The target is Transmembrane protein 107 from Emiliania huxleyi.

Target sequence: MSRLGPSGMLFFAHTVLETVLGAMKLRGRYEGQTAAGPEAKFVRHHGVCLLSLALLAACTLLRREVDAPTGGLVSAVLCFFHAAATAVHAHAFALGSAKSLSTMMMHLPFAVGFAFDALRTRGARDGSARRK

Starting binder sequence: GKSPAEQFREFFRLGPDGIRFFRVFQRLIRAYDAFRDALRSDDDPDDPLRPFLSALRRFRPRFRRFSRKLIRFFS

Folding the sequences together gives this model.
């Protein structure tokens, strides 16, 4: 993975996004409001999960070199996260949640980007194995 | 709330700001690597800390600005 190229931009954007949203949700804030009642615990836990994914991406991004199997695995995990999030928010949008469009739009480019990144690193790994 | 058209406009406005922010990050990571390499060297390099602190000073306000835009986008 090149930290200074398109893959680096993707990991950086993910790290910034999930750090900011994760920190907000960890404090119980959601969609500009403070979550109240029993839902607040789930909002905060979701924040912990987002911060964990941000940490995964940040650790990958800060290494000078990442081997193709490791980089591809991280990209596949982040691809699944963003793809599943896209599907959840697309469903919420279809059920009438207008705000879910913004969330769906944010996740979809990441899902596509991490899919390409995972496939690119898989192709490099396969090419190297054939040469041996 | 926000109309779908407003949501699309806000989303695409984030792109150029994000690219500028990433370029500031690229400078920060290069300065960090140079600082780290200098700490491992027995050579007498020029002050490696000053360029790193300079890059960090540029990064912090960009992070704050972009974070506020993200928060606004999801509000």
């Amino acid at each position: 993975m090149s930290r200074l190229g398109p893959s680096g931009m993707l990991f950086f954007a993910h790290t910034v996004l999930e750090t900011v949203l994760g920190a907000m949700k960890l404090r119980g804030r959601y969609e500009g409001q403070t979550a109240a009642g029993p839902e607040a615990k789930f909002v905060r836990h979701h924040g912990v999960c987002l911060l964990s994914l941000a940490l995964l991406a940040a650790c990958t991004l800060l290494r000078r070199e990442v081997d193709a199997p490791t980089g591809g695995l991280v990209s596949a995990v982040l691809c699944f996260f963003h793809a599943a999030a896209t599907a959840v928010h697309a469903h919420a949008f279809a059920l009438g949640s207008a705000k879910s469009l913004s969330t769906m739009m944010m996740h979809l480019p990441f899902a596509v980007g991490f899919a390409f990144d995972a496939l690119r690193t898989r192709g490099a790994r396969d090419g190297s194995a054939r040469r041996k | 709330g926000k109309s779908p058209a407003e949501q699309f406009r806000e989303f695409f406005r984030l792109g150029p700001d994000g690219i500028r922010f990433f370029r500031v990050f690229q400078r920060l990571i290069r300065a960090y690597d140079a600082f780290r390499d200098a700490l491992r060297s027995d050579d007498d390099p020029d002050d490696p800390l000053r360029p790193f602190l300079s890059a960090l000073r540029r990064f912090r306000p960009r992070f704050r600005r972009f974070s506020r835009k993200l928060i606004r986008f999801f509000s």

All structures and binding effects described here are computed rather than measured, and they could be mistaken.

The first step, F66W, is predicted to render the binder far less potent at binding the target. In the parent sequence, Phe66 of the binder's second helix rests against target Val16. The variant cannot be placed reliably on the target, so its new contacts are unknown. Tryptophan's larger double ring may not fit where phenylalanine does. Phe66 is kept.

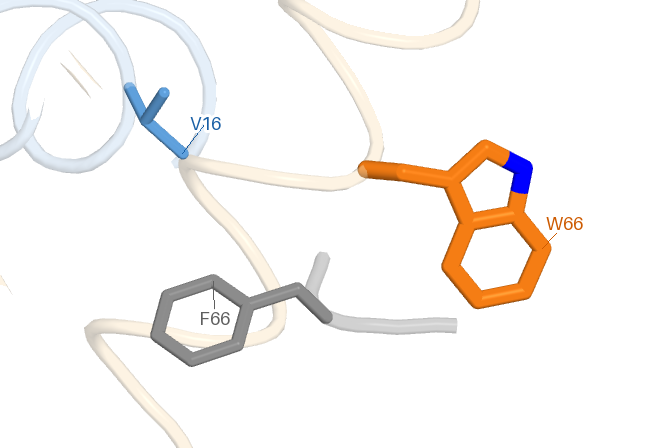
F66W beside target Val16, with the variant laid onto the parent's pose; in close-ups the old side chain is gray, the new one orange and the target's residues blue. Only one of the repeated predictions is pictured each time, with dashes for its possible hydrogen bonds; some don't hold up in repeat predictions, and the text doesn't count them.

The predicted interaction between the target and the F22T+D37E variant suffers greatly. Both positions lie in the binder's first helix, where Phe22 covers target Leu4, Gly8, Met9 and Phe12, and Asp37 forms a salt bridge with target Arg64. No dependable complex emerges. Glutamate preserves the negative charge, whereas threonine gives up a broad nonpolar surface, making F22T the likelier cause, although the pairing prevents a firm assignment. Neither change is kept.

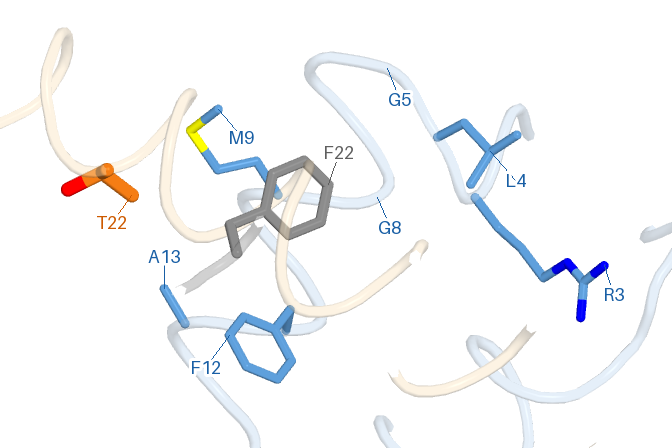
F22T near target Leu4, Gly8, Met9 and Phe12, with the variant laid onto the parent's pose.

The K2R+R36E variant is predicted to be better able to bind the target. Binder Arg36, in the first helix, sits close to the like charge of target Arg64, and Glu36 replaces that pairing with a salt bridge. In the binder's opening loop, Lys2 has no steady contact and Arg2 only grazes target Ser102. Turning repulsion into attraction probably explains the gain, though neither change is tested alone. This variant becomes the parent sequence.

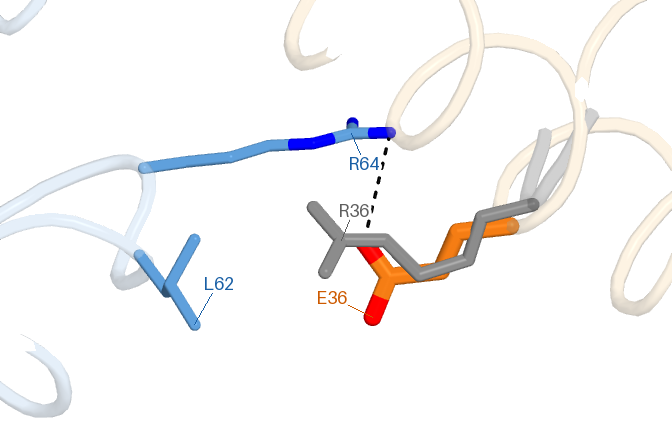
R36E with target Leu62 and Arg64.

F25E+R30E renders the binder much less potent in the prediction. In the first helix, binder Phe25 lies against target Phe12 and Leu61, while Arg30 brushes target Leu4. The variant finds no convincing position on the target. Burying a charged glutamate among nonpolar side chains is usually costly, but the charge reversal at position 30 may also contribute. Both changes are discarded.

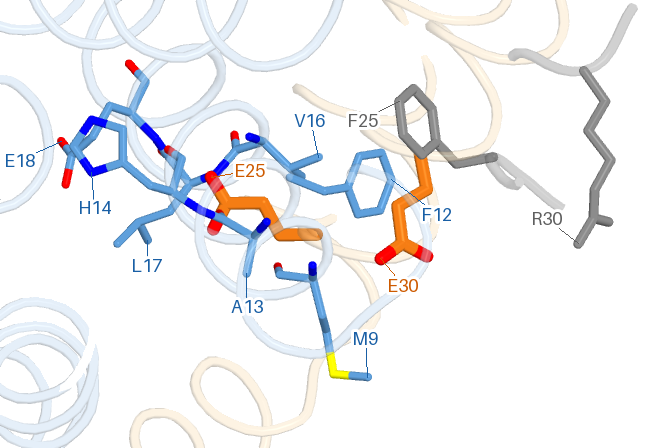
F25E+R30E laid onto the parent's pose, with target residues including Met9, Phe12 and Val16.

The modelled interaction between the target and the Q7M variant suffers. Binder Gln7, early in the first helix, leans on target Leu101 and hydrogen-bonds to the backbone of Ala98 and Ser102, with further hydrogen bonding to Ser102. Met7 still touches Leu101 and Ser102, but it has no amide to make those bonds. Nonpolar contact appears to be a poor substitute here, and Gln7 stays.

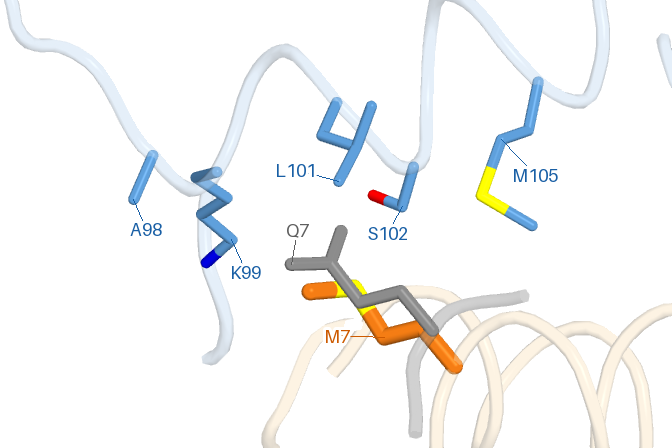
Q7M with target Ala98, Leu101 and Ser102.

The F25N change is expected to leave the binder far less able to bind the target. The variant has no trustworthy placement, and this time the loss belongs to position 25 alone. Asparagine is short and polar, so it presumably cannot replace a phenyl ring against target Phe12 and Leu61. The parent sequence stands.

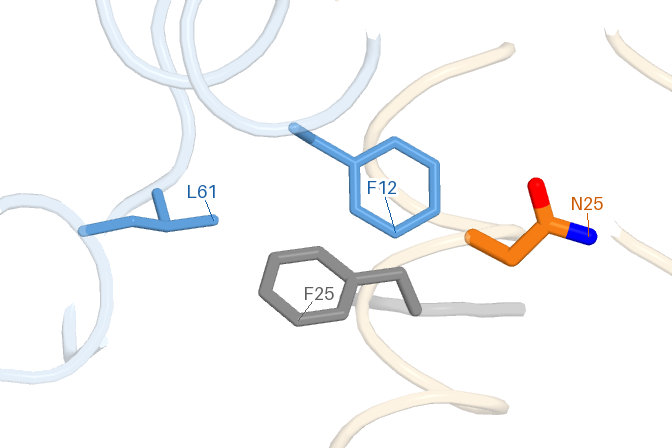
F25N with target Phe12 and Leu61.

F21L+S54R is predicted to render the binder neither more nor less potent. Leu21, in the binder's first helix, meets target Phe12 and Val16 just as Phe21 does. Position 54, in the second helix, makes no lasting target contact as either serine or arginine. A sizeable hydrophobic side chain therefore seems sufficient at position 21, even without a ring. With no clear gain, the changes are not carried forward.

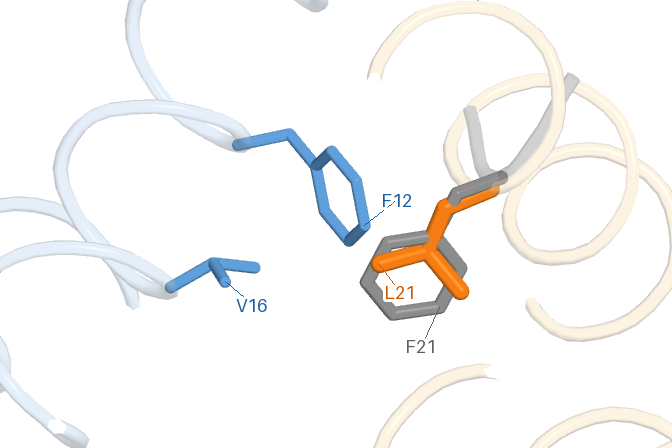
F21L with target Phe12 and Val16.

The computed interaction between the target and the L14W+F25V variant suffers severely. Binder Leu14, in the first helix, only skims target Met106, and the altered binder yields no credible complex. Valine keeps position 25 nonpolar but may be too short to span target Phe12 and Leu61, while tryptophan may crowd position 14. The two effects cannot be separated, and both changes are dropped.

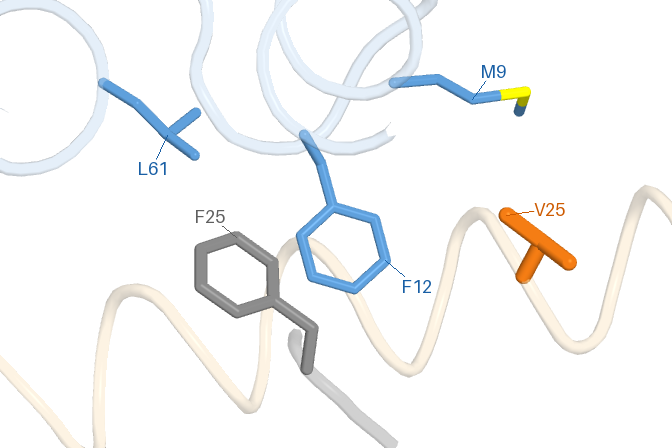
F25V near target Met9, Phe12 and Leu61, with the variant laid onto the parent's pose.

The F11I variant is predicted to be much less able to bind the target. Phe11, in the binder's first helix, presses against target Met105 and Met106, whereas Ile11 holds no steady contact. One turn away, binder Gln7 also loses its contact with Leu101 and its hydrogen bonds to the backbone of Ala98 and Ser102. The ring's reach toward the methionines apparently helps seat this whole end of the helix. Phe11 is retained.

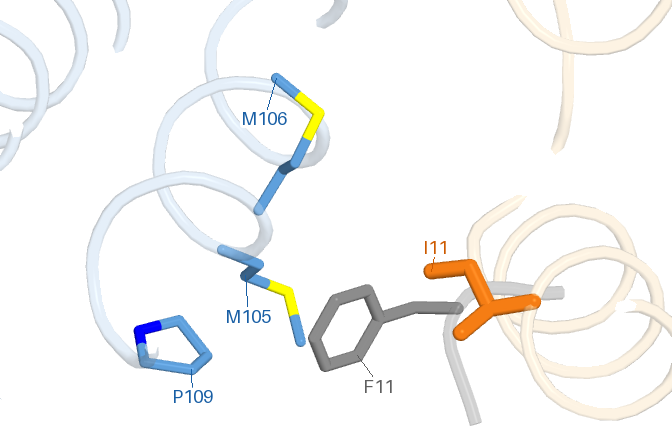
F11I with target Met105, Met106 and Pro109.

F11Y+F25Y is expected to render the binder far less potent. Each change preserves the ring and adds only a hydroxyl, yet the binding arrangement becomes uncertain. The original rings face nonpolar groups, target Met105 and Met106 for one and Phe12 and Leu61 for the other, where a hydroxyl may lack both room and a partner. Either change or both could be responsible, and neither is adopted.

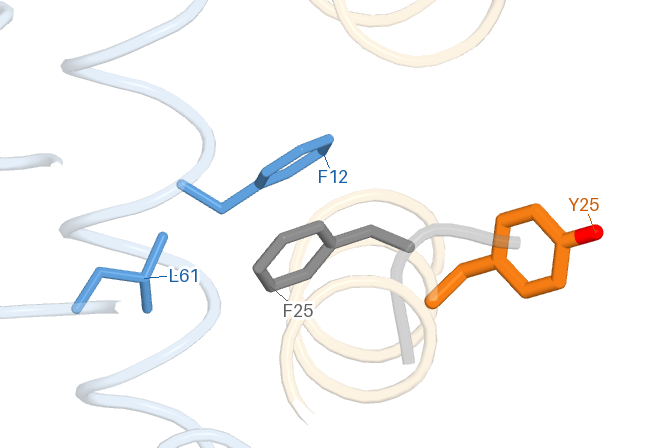
F25Y near target Phe12 and Leu61, with the variant laid onto the parent's pose.

The predicted interaction between the target and the F73H variant suffers. Binder Phe73, near the end of the second helix, lies against target Ser102 and Met106, but the smaller, more polar His73 makes no persistent contact. Other contacts rearrange too. Binder Phe74 picks up target Met24 and Tyr30, while binder Gln7 comes to rest on Ser102 but loses Leu101 and its bonds to the target backbone. The gains evidently do not cover the losses, so Phe73 remains.

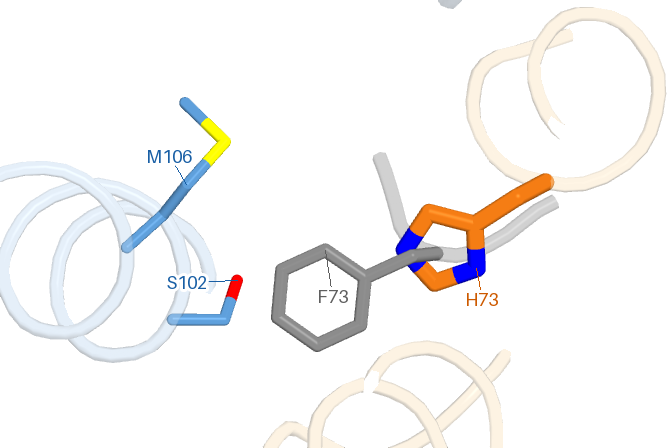
F73H with target Ser102 and Met106.

The F74H change is predicted to leave the binder far less able to bind the target. Phe74, in the binder's second helix, nestles among target Leu17, Leu21, Thr103 and Met106. With histidine there, no reliable complex is obtained. A smaller, polar ring probably fills this largely hydrophobic pocket poorly. The change is set aside.

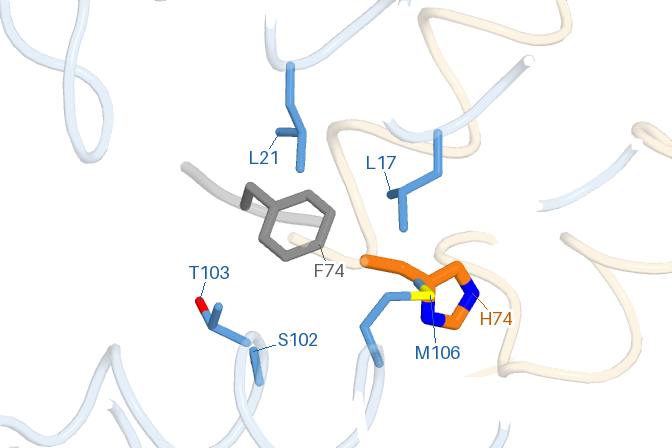
F74H among target Leu17, Leu21, Thr103 and Met106, with the variant laid onto the parent's pose.

F73M renders the binder much less potent in the model. Met73 fails to maintain the contacts with target Ser102 and Met106, the binder shifts on the target, and binder Phe74 loses target Leu17. Since neither polar histidine nor flexible, nonpolar methionine substitutes, position 73 seems to need both the shape and the hydrophobicity of phenylalanine. The parent sequence is unchanged.

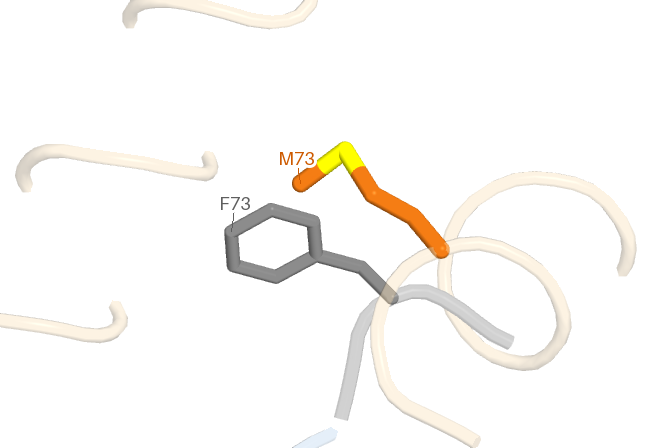
F73M, with the old binder laid onto the new pose and no target residue close enough to be drawn.

The interaction between the target and the Q7F+L70V variant is expected to suffer greatly. The variant has no well-defined position on the target. Phenylalanine, like methionine earlier, cannot supply the hydrogen bonds of binder Gln7. Valine also shortens binder Leu70, which reaches from the second helix to target Leu17 and Val20. Both losses are plausible, their shares are unknown, and neither change is kept.

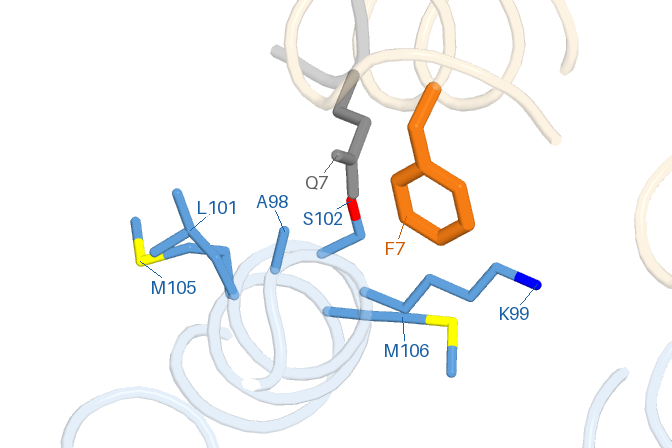
Q7F with target Ala98, Leu101, Ser102 and Met105.

The Q26Y+I29A variant is predicted to be far less able to bind the target. These positions in the binder's first helix face the loop at the start of the target. Gln26 touches target Leu4 and hydrogen-bonds to its backbone, while Tyr26 keeps the contact without the bond. Ile29 rests against target Arg3, while Ala29 merely brushes Leu4. Binder Phe22 loses Leu4 as well. Together the changes appear to loosen the hold on this loop, and both are discarded.

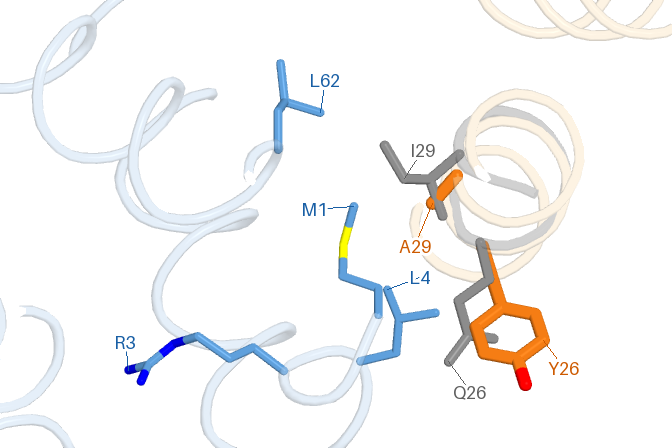
Q26Y+I29A with target Arg3, Leu4 and Leu62.

F74L is predicted to render the binder much less potent. Binder Leu74 still reaches target Leu21 and Met106 but loses Leu17 and Thr103, and a new contact between binder Leu70 and Met106 does not compensate. Taken with F74H, this suggests that the pocket needs a side chain that is both large and nonpolar. Phe74 stays.

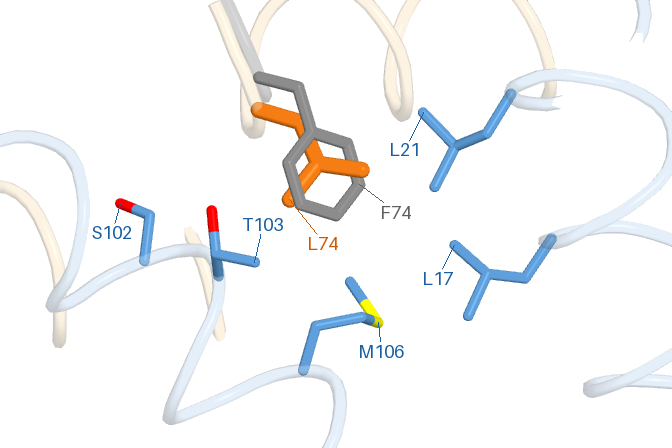
F74L with target Leu17, Leu21, Thr103 and Met106.

The modelled interaction between the target and the L14I+F21Y variant suffers severely. No dependable placement is found. Binder position 21 accepts leucine against target Phe12 and Val16, so a polar hydroxyl may be unwelcome there. Alternatively, isoleucine, which branches close to the backbone, may disturb the helix at position 14. This step cannot distinguish the explanations, and both changes are dropped.

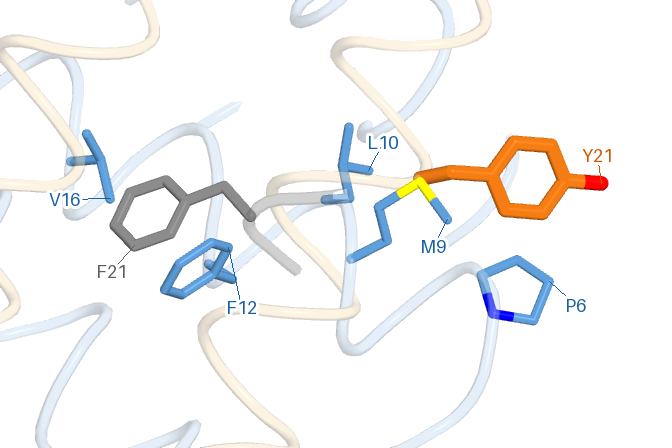
F21Y near target Met9, Phe12 and Val16, with the variant laid onto the parent's pose.

The F63I change is expected to leave the binder far less able to bind the target. Phe63, in the binder's second helix, lies across target Val16 and Val20, and without it the complex cannot be modelled with confidence. Isoleucine is hydrophobic too, but probably lacks the reach and flat face needed to cover these short side chains. Phe63 is retained.

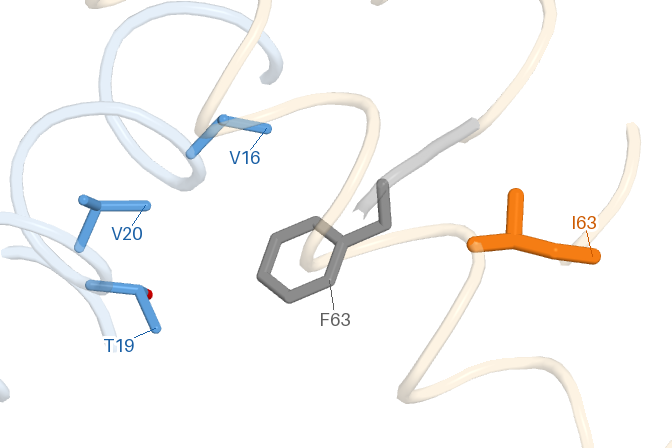
F63I near target Val16, Thr19 and Val20, with the variant laid onto the parent's pose.

Y32R is predicted to render the binder more potent at binding the target. Tyr32, in the binder's first helix, has no steady target contact. Arg32 hydrogen-bonds to the backbone of target Leu62, and binder Ile29 gains contact with target Leu4. The arginine also comes near the like charge of target Arg3, but the new contacts apparently outweigh that cost. The change is carried forward.

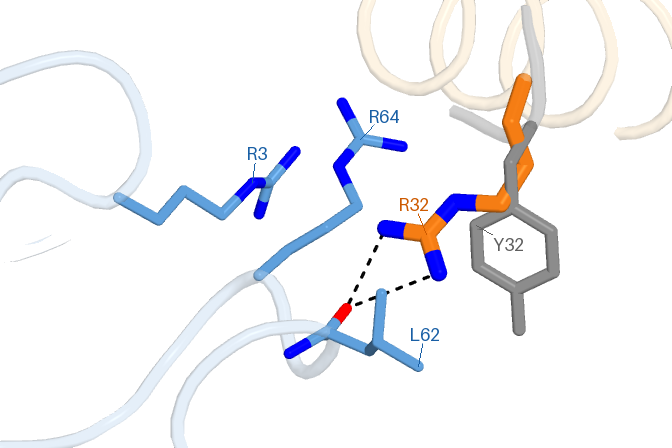
Y32R with target Arg3, Leu62 and Arg64.

The best design overall is K2R+Y32R+R36E, which has a confidently modelled interface and is predicted to bind better than the starting binder.

Its sequence is: GRSPAEQFREFFRLGPDGIRFFRVFQRLIRARDAFEDALRSDDDPDDPLRPFLSALRRFRPRFRRFSRKLIRFFS

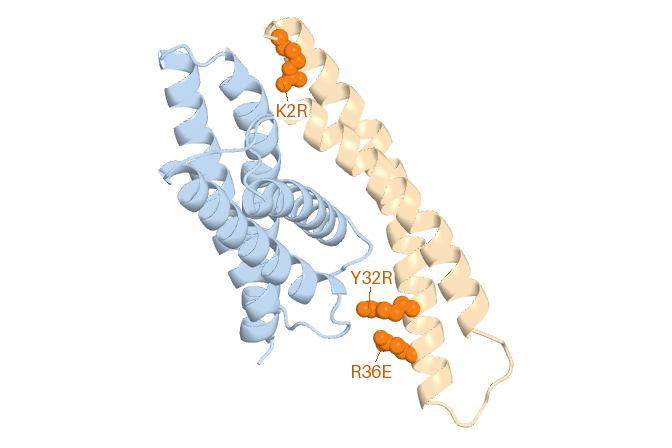
The whole final complex, with the target in pale blue, the binder in pale orange and the side chains that differ from the start as orange spheres.

For this target, the predictions favor a binder that covers the nonpolar faces of its helices with phenylalanine. Binder Phe11 and Phe73 meet the region around target Met106, Phe74 fills the pocket beside Leu17 and Leu21, Phe25 covers Phe12 and Leu61, and Phe63 and Phe66 meet Val16. Each has a single change that sharply weakens predicted binding, so smaller or more polar replacements are best avoided, as is tryptophan at position 66. Binder Phe22, Ile29 and Leu70 also seem worth keeping, although they are altered only in pairs. Position 21 accepts leucine, whereas the variants with tyrosine in place of an interface phenylalanine both fare poorly.

Around this hydrophobic patch, the predictions favor side chains that hydrogen-bond to the target's backbone: Gln7 to Ala98 and Ser102, Arg32 to Leu62, and probably Gln26 to Leu4. They also favor acidic residues at binder positions 33, 36 and 37 facing target Arg64, with Asp33 reaching Arg3 as well. Positive charge near these arginines calls for caution, though the best design retains Arg40 near Arg64, and Arg32 suggests that a well-placed hydrogen bond can outweigh a nearby like charge.